Student: The target is a bacterial type II toxin-antitoxin mRNA interferase toxin of the RelE/StbE family: MVLYKTPSFIRAAKQLIKKNPYISNDFKNTLEKLAEDPFDAQLKTHKLKGRLFGSYACSVNYEIRIIFQLIKDDDKREKIILFEGIGTHDNVY

The starting nanobody, numbered sequentially along its chain, is: EVQLVESGGGVVQPGGSLRLSCVASRIKFNFDAMAWYRQTPGNQRDWLATILRDGTTAYADSVKGRFTVSRDNAKNTVYLQMNSLRPEDTALYYCRDYENDYWGQGTLVTVSS

Co-folded model of the target and the binder:
Amino acid sequence: MVLYKTPSFIRAAKQLIKKNPYISNDFKNTLEKLAEDPFDAQLKTHKLKGRLFGSYACSVNYEIRIIFQLIKDDDKREKIILFEGIGTHDNVY
Amino acid sequence: EVQLVESGGGVVQPGGSLRLSCVASRIKFNFDAMAWYRQTPGNQRDWLATILRDGTTAYADSVKGRFTVSRDNAKNTVYLQMNSLRPEDTALYYCRDYENDYWGQGTLVTVSS
């Protein structure tokens, strides 16, 4: 999987880690697992409804979620994860 | 702040074509990943297509082969070329800006004899 990060996602992730340094390793491990298999059981990946229909959420830890979309790269035959957001459960849904 | 304006909707016969445009109207808009969605009354918005900053595209199965998303970064514009339109394509069409999590107001497409 190729990970696609918008500038705003990068800023949000950096700010979250700056405020919560203890999640840095969990965040790194989550990105590594997403790159290998976004449906790895440890990620607890699930489909979203409503405004975010067609997107997925996975867990960084008990509180922190990443919202993403899976897209297929027509030119490279690789699947791409487009990151849409990161934050606490209440802030991303 | 960003404002997205869709245009190009209208009434077209089955088998016809339309080209939708989505223009970001703010100076210094960080034009990144963009997408098209559509919505019929009483239903959730359906994802149709995404285009990344580098031009990489992806499509929902329902429109693959009929719809093409493209971008003009110099004009901060994303297009949706819709071919072989069917009555079930009748909907309000929205563009989405992933970077800023903005949606446009929508443009109506009606496919009817």

Tutor: All the structures and effects on binding here are computational predictions, not measurements.

Student: What does the first substitution, A58S in the binder's CDR2, do?

Tutor: It is predicted to improve binding. Ala58 only grazes the target's Ile71 and Lys72. Serine rests against Ile71 and hydrogen-bonds to the Lys72 backbone, so a hydroxyl probably adds an anchor with little extra bulk. This design becomes the reference.

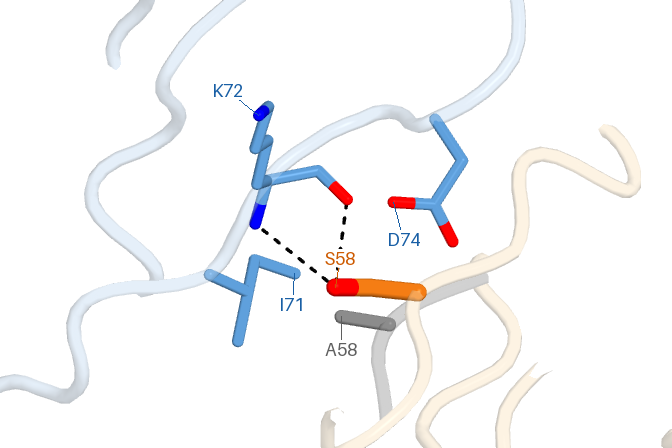
A58S near target Ile71, Lys72 and Asp74, with the old side chain gray, the new one orange and target residues blue. In every panel, a dashed line is a polar contact in that particular model; only those that persist from model to model count as bonds in the text.

Student: What about T57D, next door?

Tutor: Computed binding goes down. Thr57 lightly brushes the target's Lys72 and Asp73, and aspartate keeps only the faint contact with Lys72. A negative charge may be unwelcome beside the target's acidic run from Asp73 to Asp75, though such sparse contacts settle little.

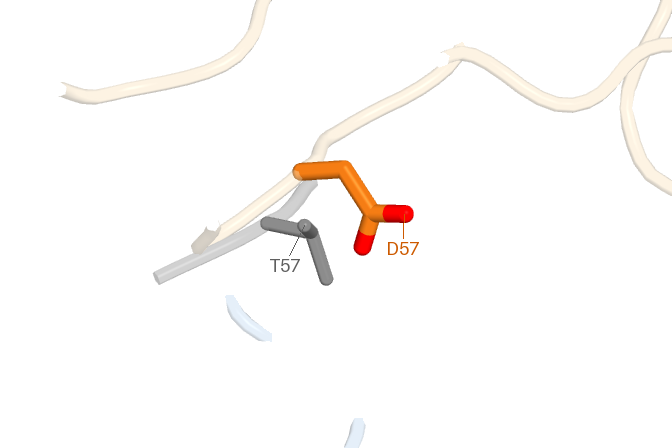
T57D, with no target residue close enough to be drawn.

Student: How does L52Y, also in CDR2, fare?

Tutor: That variant is predicted to bind much more weakly. Leu52 lies against the target's Tyr4 and Ile71, whereas with tyrosine the nanobody cannot be placed reliably on the target. Perhaps this greasy patch suits a compact aliphatic side chain and lacks room for a rigid ring.

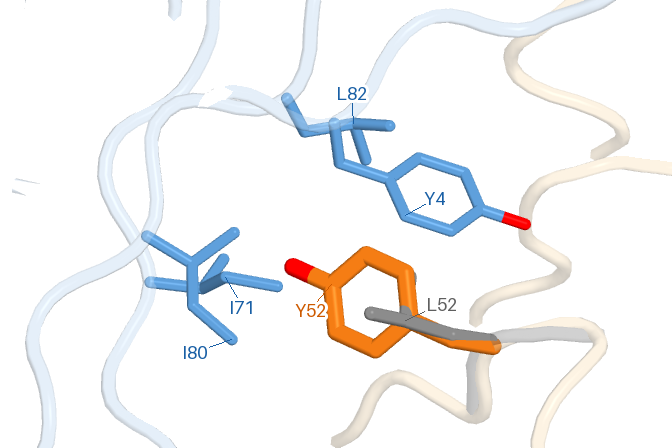
L52Y laid onto the earlier design's pose, with target Tyr4, Ile71, Ile80 and Leu82.

Student: And Y98D in CDR3?

Tutor: Computed binding falls sharply. Tyr98 hydrogen-bonds to the target's Gln69 and lies across Gln69, Leu82 and Glu84. Aspartate yields no trustworthy arrangement of the complex. I infer that it is too short to cover those strand residues, and its charge could repel Glu84.

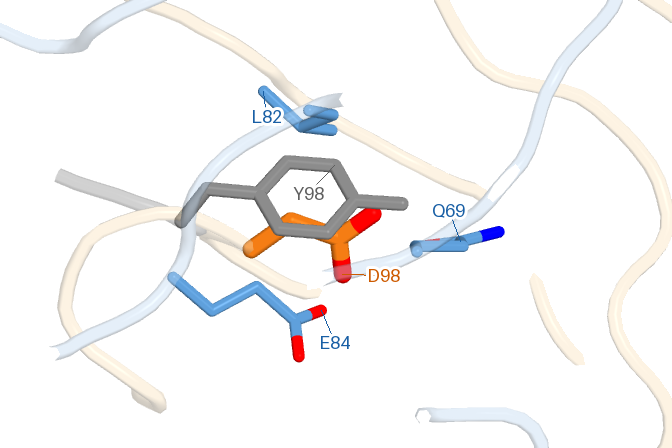
Y98D laid onto the earlier design's pose, with target Gln69, Leu82 and Glu84.

Student: What happens with Y98H?

Tutor: It is predicted to impair binding severely. Histidine touches the target's Leu82 and hydrogen-bonds to Glu84, but loses tyrosine's hold on Gln69. The binder's Glu99 also loses its salt bridge with target Arg11. The smaller ring seems unable to span the site, so Tyr98 stays.

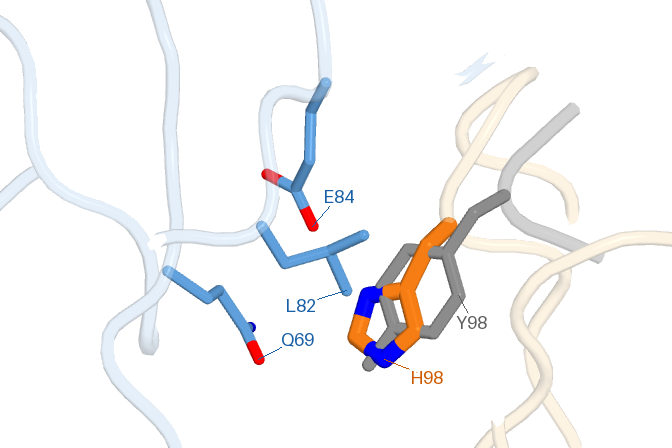
Y98H with target Gln69, Leu82 and Glu84.

Student: What does T57W do in CDR2?

Tutor: This design is predicted to bind more weakly. Tryptophan trades threonine's faint contacts with the target's Lys72 and Asp73 for contact with Asp75, an unpromising partner for a large, mostly nonpolar ring. With both replacements behind it, small, neutral threonine may simply suit this spot better.

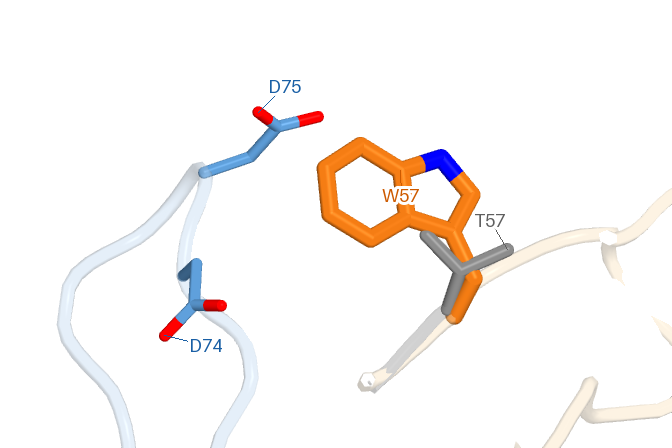
T57W with target Asp74 and Asp75.

Student: How about F29G in CDR1?

Tutor: Computed binding goes up. Phe29 leans on the target's Arg11, while glycine makes no lasting contact, and the binder's Asn30 now meets target Pro7. Removing the ring, or making the backbone more flexible, may let the loop settle against the target's helix. The reference now carries both A58S and F29G.

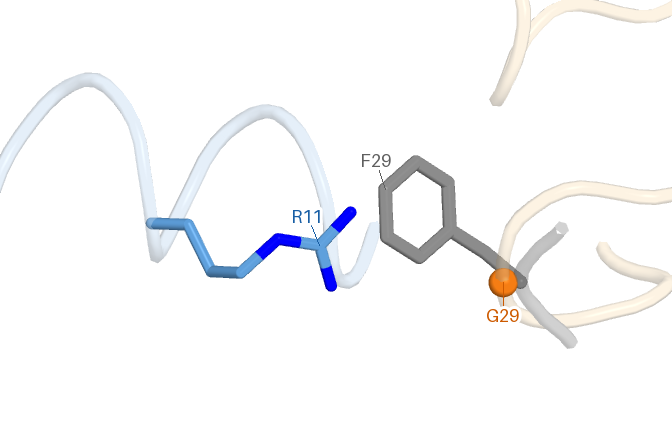
F29G with target Arg11.

Student: What comes of R53K in CDR2?

Tutor: Predicted binding is essentially unchanged. Both residues hydrogen-bond to the target's Tyr4 through their backbone, which probably explains why swapping one long, positive side chain for another matters little. The binder's Glu99 gains a hydrogen bond to target Thr6 without evident benefit, and the reference keeps Arg53.

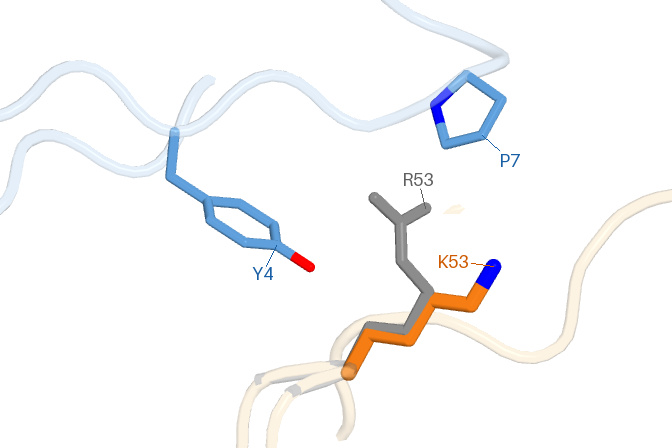
R53K with target Tyr4 and Pro7.

Student: What if the next round makes S58N?

Tutor: The nanobody is predicted to bind far more weakly. Asparagine still touches the target's Ile71 but lacks serine's hydrogen bond to the Lys72 backbone, and the binder's framework Trp47 loses contact with Ile71. The bulkier amide may fit poorly where the hydroxyl sat.

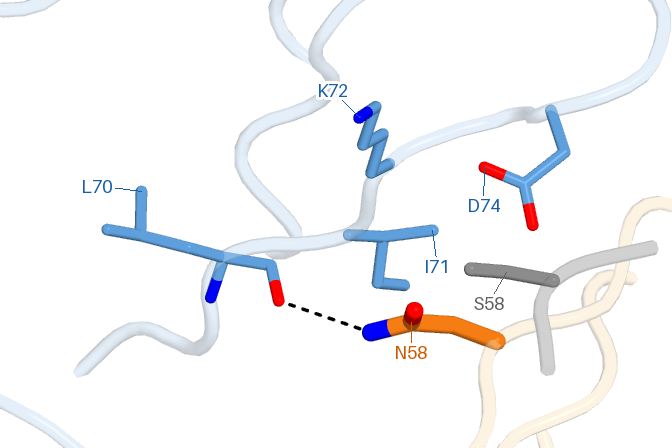
S58N with target Leu70, Ile71, Lys72 and Asp74.

Student: And N30L in CDR1?

Tutor: Computed binding drops steeply. Leucine touches the target's Pro7 just as asparagine does. Elsewhere, the binder's Trp47 leaves target Ile71 and its Ala33 meets target Leu82. These contacts don't explain so large a loss, although asparagine's polar amide might help shape the loop.

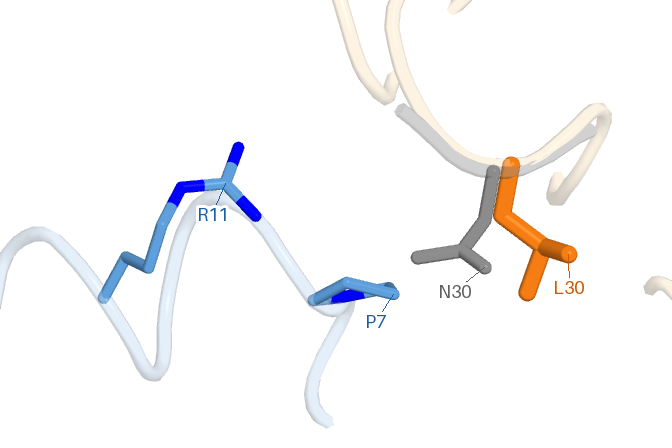
N30L with target Pro7 and Arg11.

Student: What does D32T do in the same loop?

Tutor: It is predicted to impair binding greatly. Asp32 hydrogen-bonds to the target's Tyr4 and nestles against Thr6 and Pro7, whereas threonine keeps only Pro7. The binder's Glu99 also loses a hydrogen bond to target Ser8. Threonine's branched, neutral side chain appears to be a poor stand-in for the carboxylate.

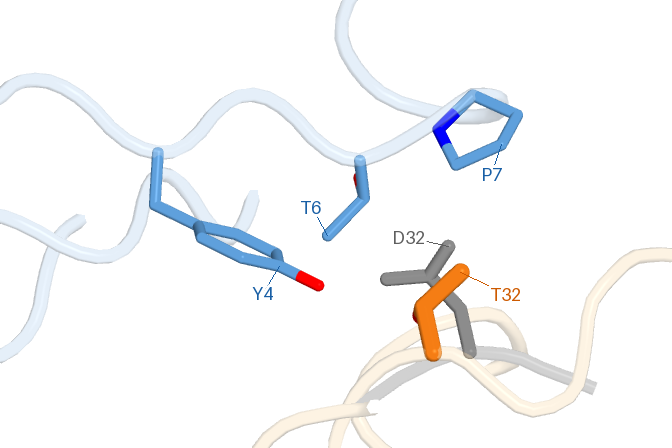
D32T with target Tyr4, Thr6 and Pro7.

Student: How does E99W in CDR3 turn out?

Tutor: Computed binding goes down a long way. Glu99 hydrogen-bonds to the target's Ser8 through both backbone and side chain, forms a salt bridge with Arg11 and touches Pro7. Tryptophan retains only the Pro7 contact. Glutamate likely suits the start of this helix, where exposed backbone amides and a nearby arginine welcome negative charge.

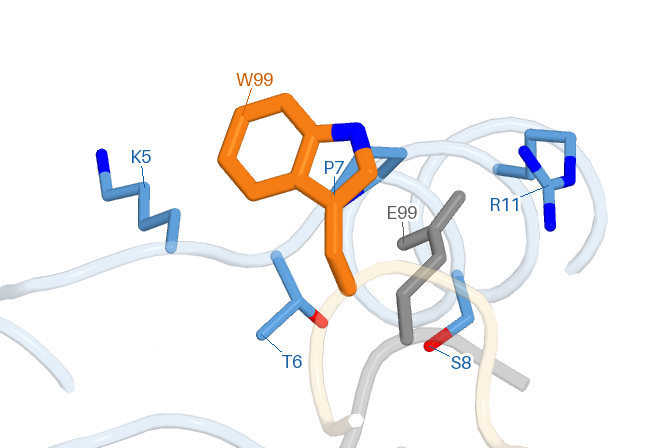
E99W with target Lys5, Thr6, Pro7, Ser8 and Arg11.

Student: What about D32E?

Tutor: It is predicted to bind much more weakly. Glutamate preserves aspartate's contacts with the target's Tyr4, Thr6 and Pro7. However, the binder's Asn30 loses target Pro7, Trp47 loses Ile71, and Arg53 loses its backbone hydrogen bond to Tyr4. The extra methylene may push the surrounding interface out of position, suggesting that length matters even when charge is kept.

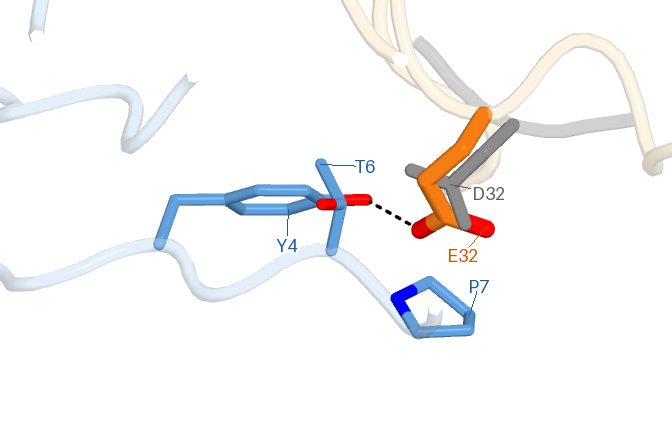
D32E with target Tyr4, Thr6 and Pro7.

Student: And D32L?

Tutor: Computed binding falls heavily, and no dependable binding arrangement emerges. Leucine resembles aspartate in shape, but its side chain cannot hydrogen-bond to the target's Tyr4. Taken with threonine and glutamate, this suggests the position needs both a short reach and a carboxylate.

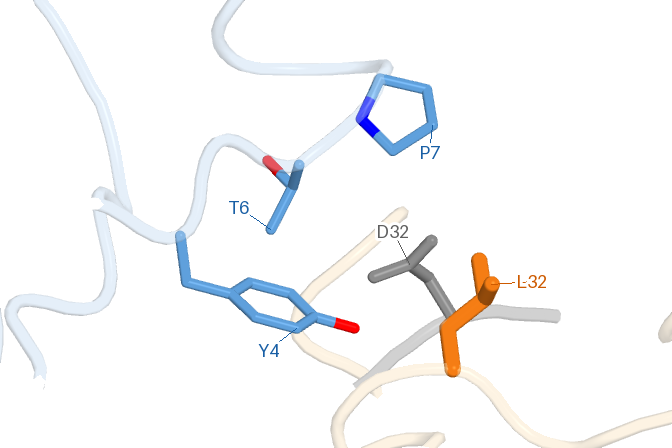
D32L with target Tyr4, Thr6 and Pro7.

Student: What does Y98H do now that the reference has Gly29?

Tutor: Again it is predicted to impair binding severely. Histidine touches the target's Leu82 and hydrogen-bonds to Glu84 but misses Gln69. The binder's Tyr37 picks up a hydrogen bond to Gln69, while other contacts with target Tyr4, Ser8 and Ile71 are lost. Tyrosine's reach seems to matter in both backgrounds.

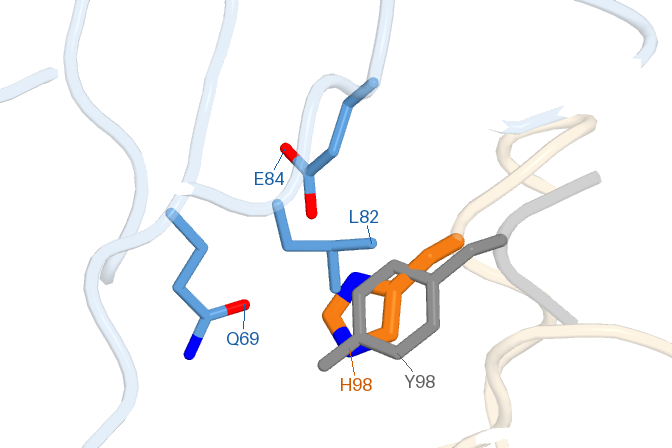
Y98H in the Gly29 design, with target Gln69, Leu82 and Glu84.

Student: What is the effect of S58R?

Tutor: Computed binding goes down. Arginine touches the target's Ile71, Asp73, Lys76 and Ile80 and hydrogen-bonds to the Glu78 backbone, but gives up serine's bond to Lys72. It also brings positive charge close to Lys76, while the binder's Asp61 approaches the similarly negative target Asp74. The lost bond and these repulsions probably outweigh the broader contact.

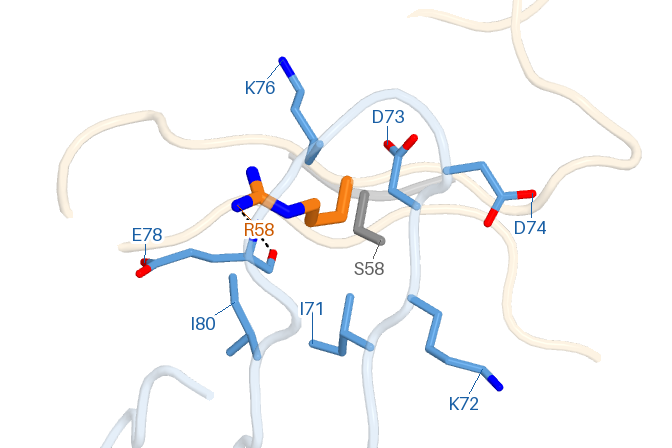
S58R with target Ile71, Lys72, Asp73, Asp74, Lys76, Glu78 and Ile80.

Student: Which design comes out best overall?

Tutor: The one carrying A58S and F29G. It is predicted to bind more tightly than the starting nanobody, and its interface is modelled with confidence: EVQLVESGGGVVQPGGSLRLSCVASRIKGNFDAMAWYRQTPGNQRDWLATILRDGTTSYADSVKGRFTVSRDNAKNTVYLQMNSLRPEDTALYYCRDYENDYWGQGTLVTVSS

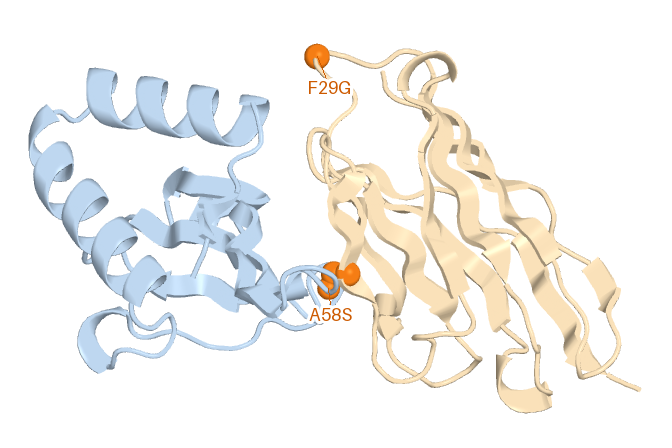
The final complex, with the target pale blue, the binder pale orange and the side chains that differ from the start as orange spheres.

Student: So what does this target want from a binder?

Tutor: In CDR3, the predictions favor tyrosine at 98 to span the target's Gln69, Leu82 and Glu84, and glutamate at 99 to engage Ser8 and Arg11. The binder's Arg96 and Asp101 form salt bridges with target Glu84 and Arg51, though neither is varied here.

In CDR1, they favor glycine over phenylalanine at 29, asparagine at 30 beside target Pro7, and aspartate at 32 for Tyr4. In CDR2, they favor leucine at 52 against target Tyr4, threonine at 57, and serine at 58 to meet Ile71 and the Lys72 backbone. Position 53 bonds through its backbone and accepts arginine or lysine.

They argue against bulkier side chains at 52, 57 and 58, like charges brought together, and replacing the residues at 30, 32, 98 or 99, where even a similar side chain such as glutamate for Asp32 can cost a great deal. Precise fit appears to count for more than added contact.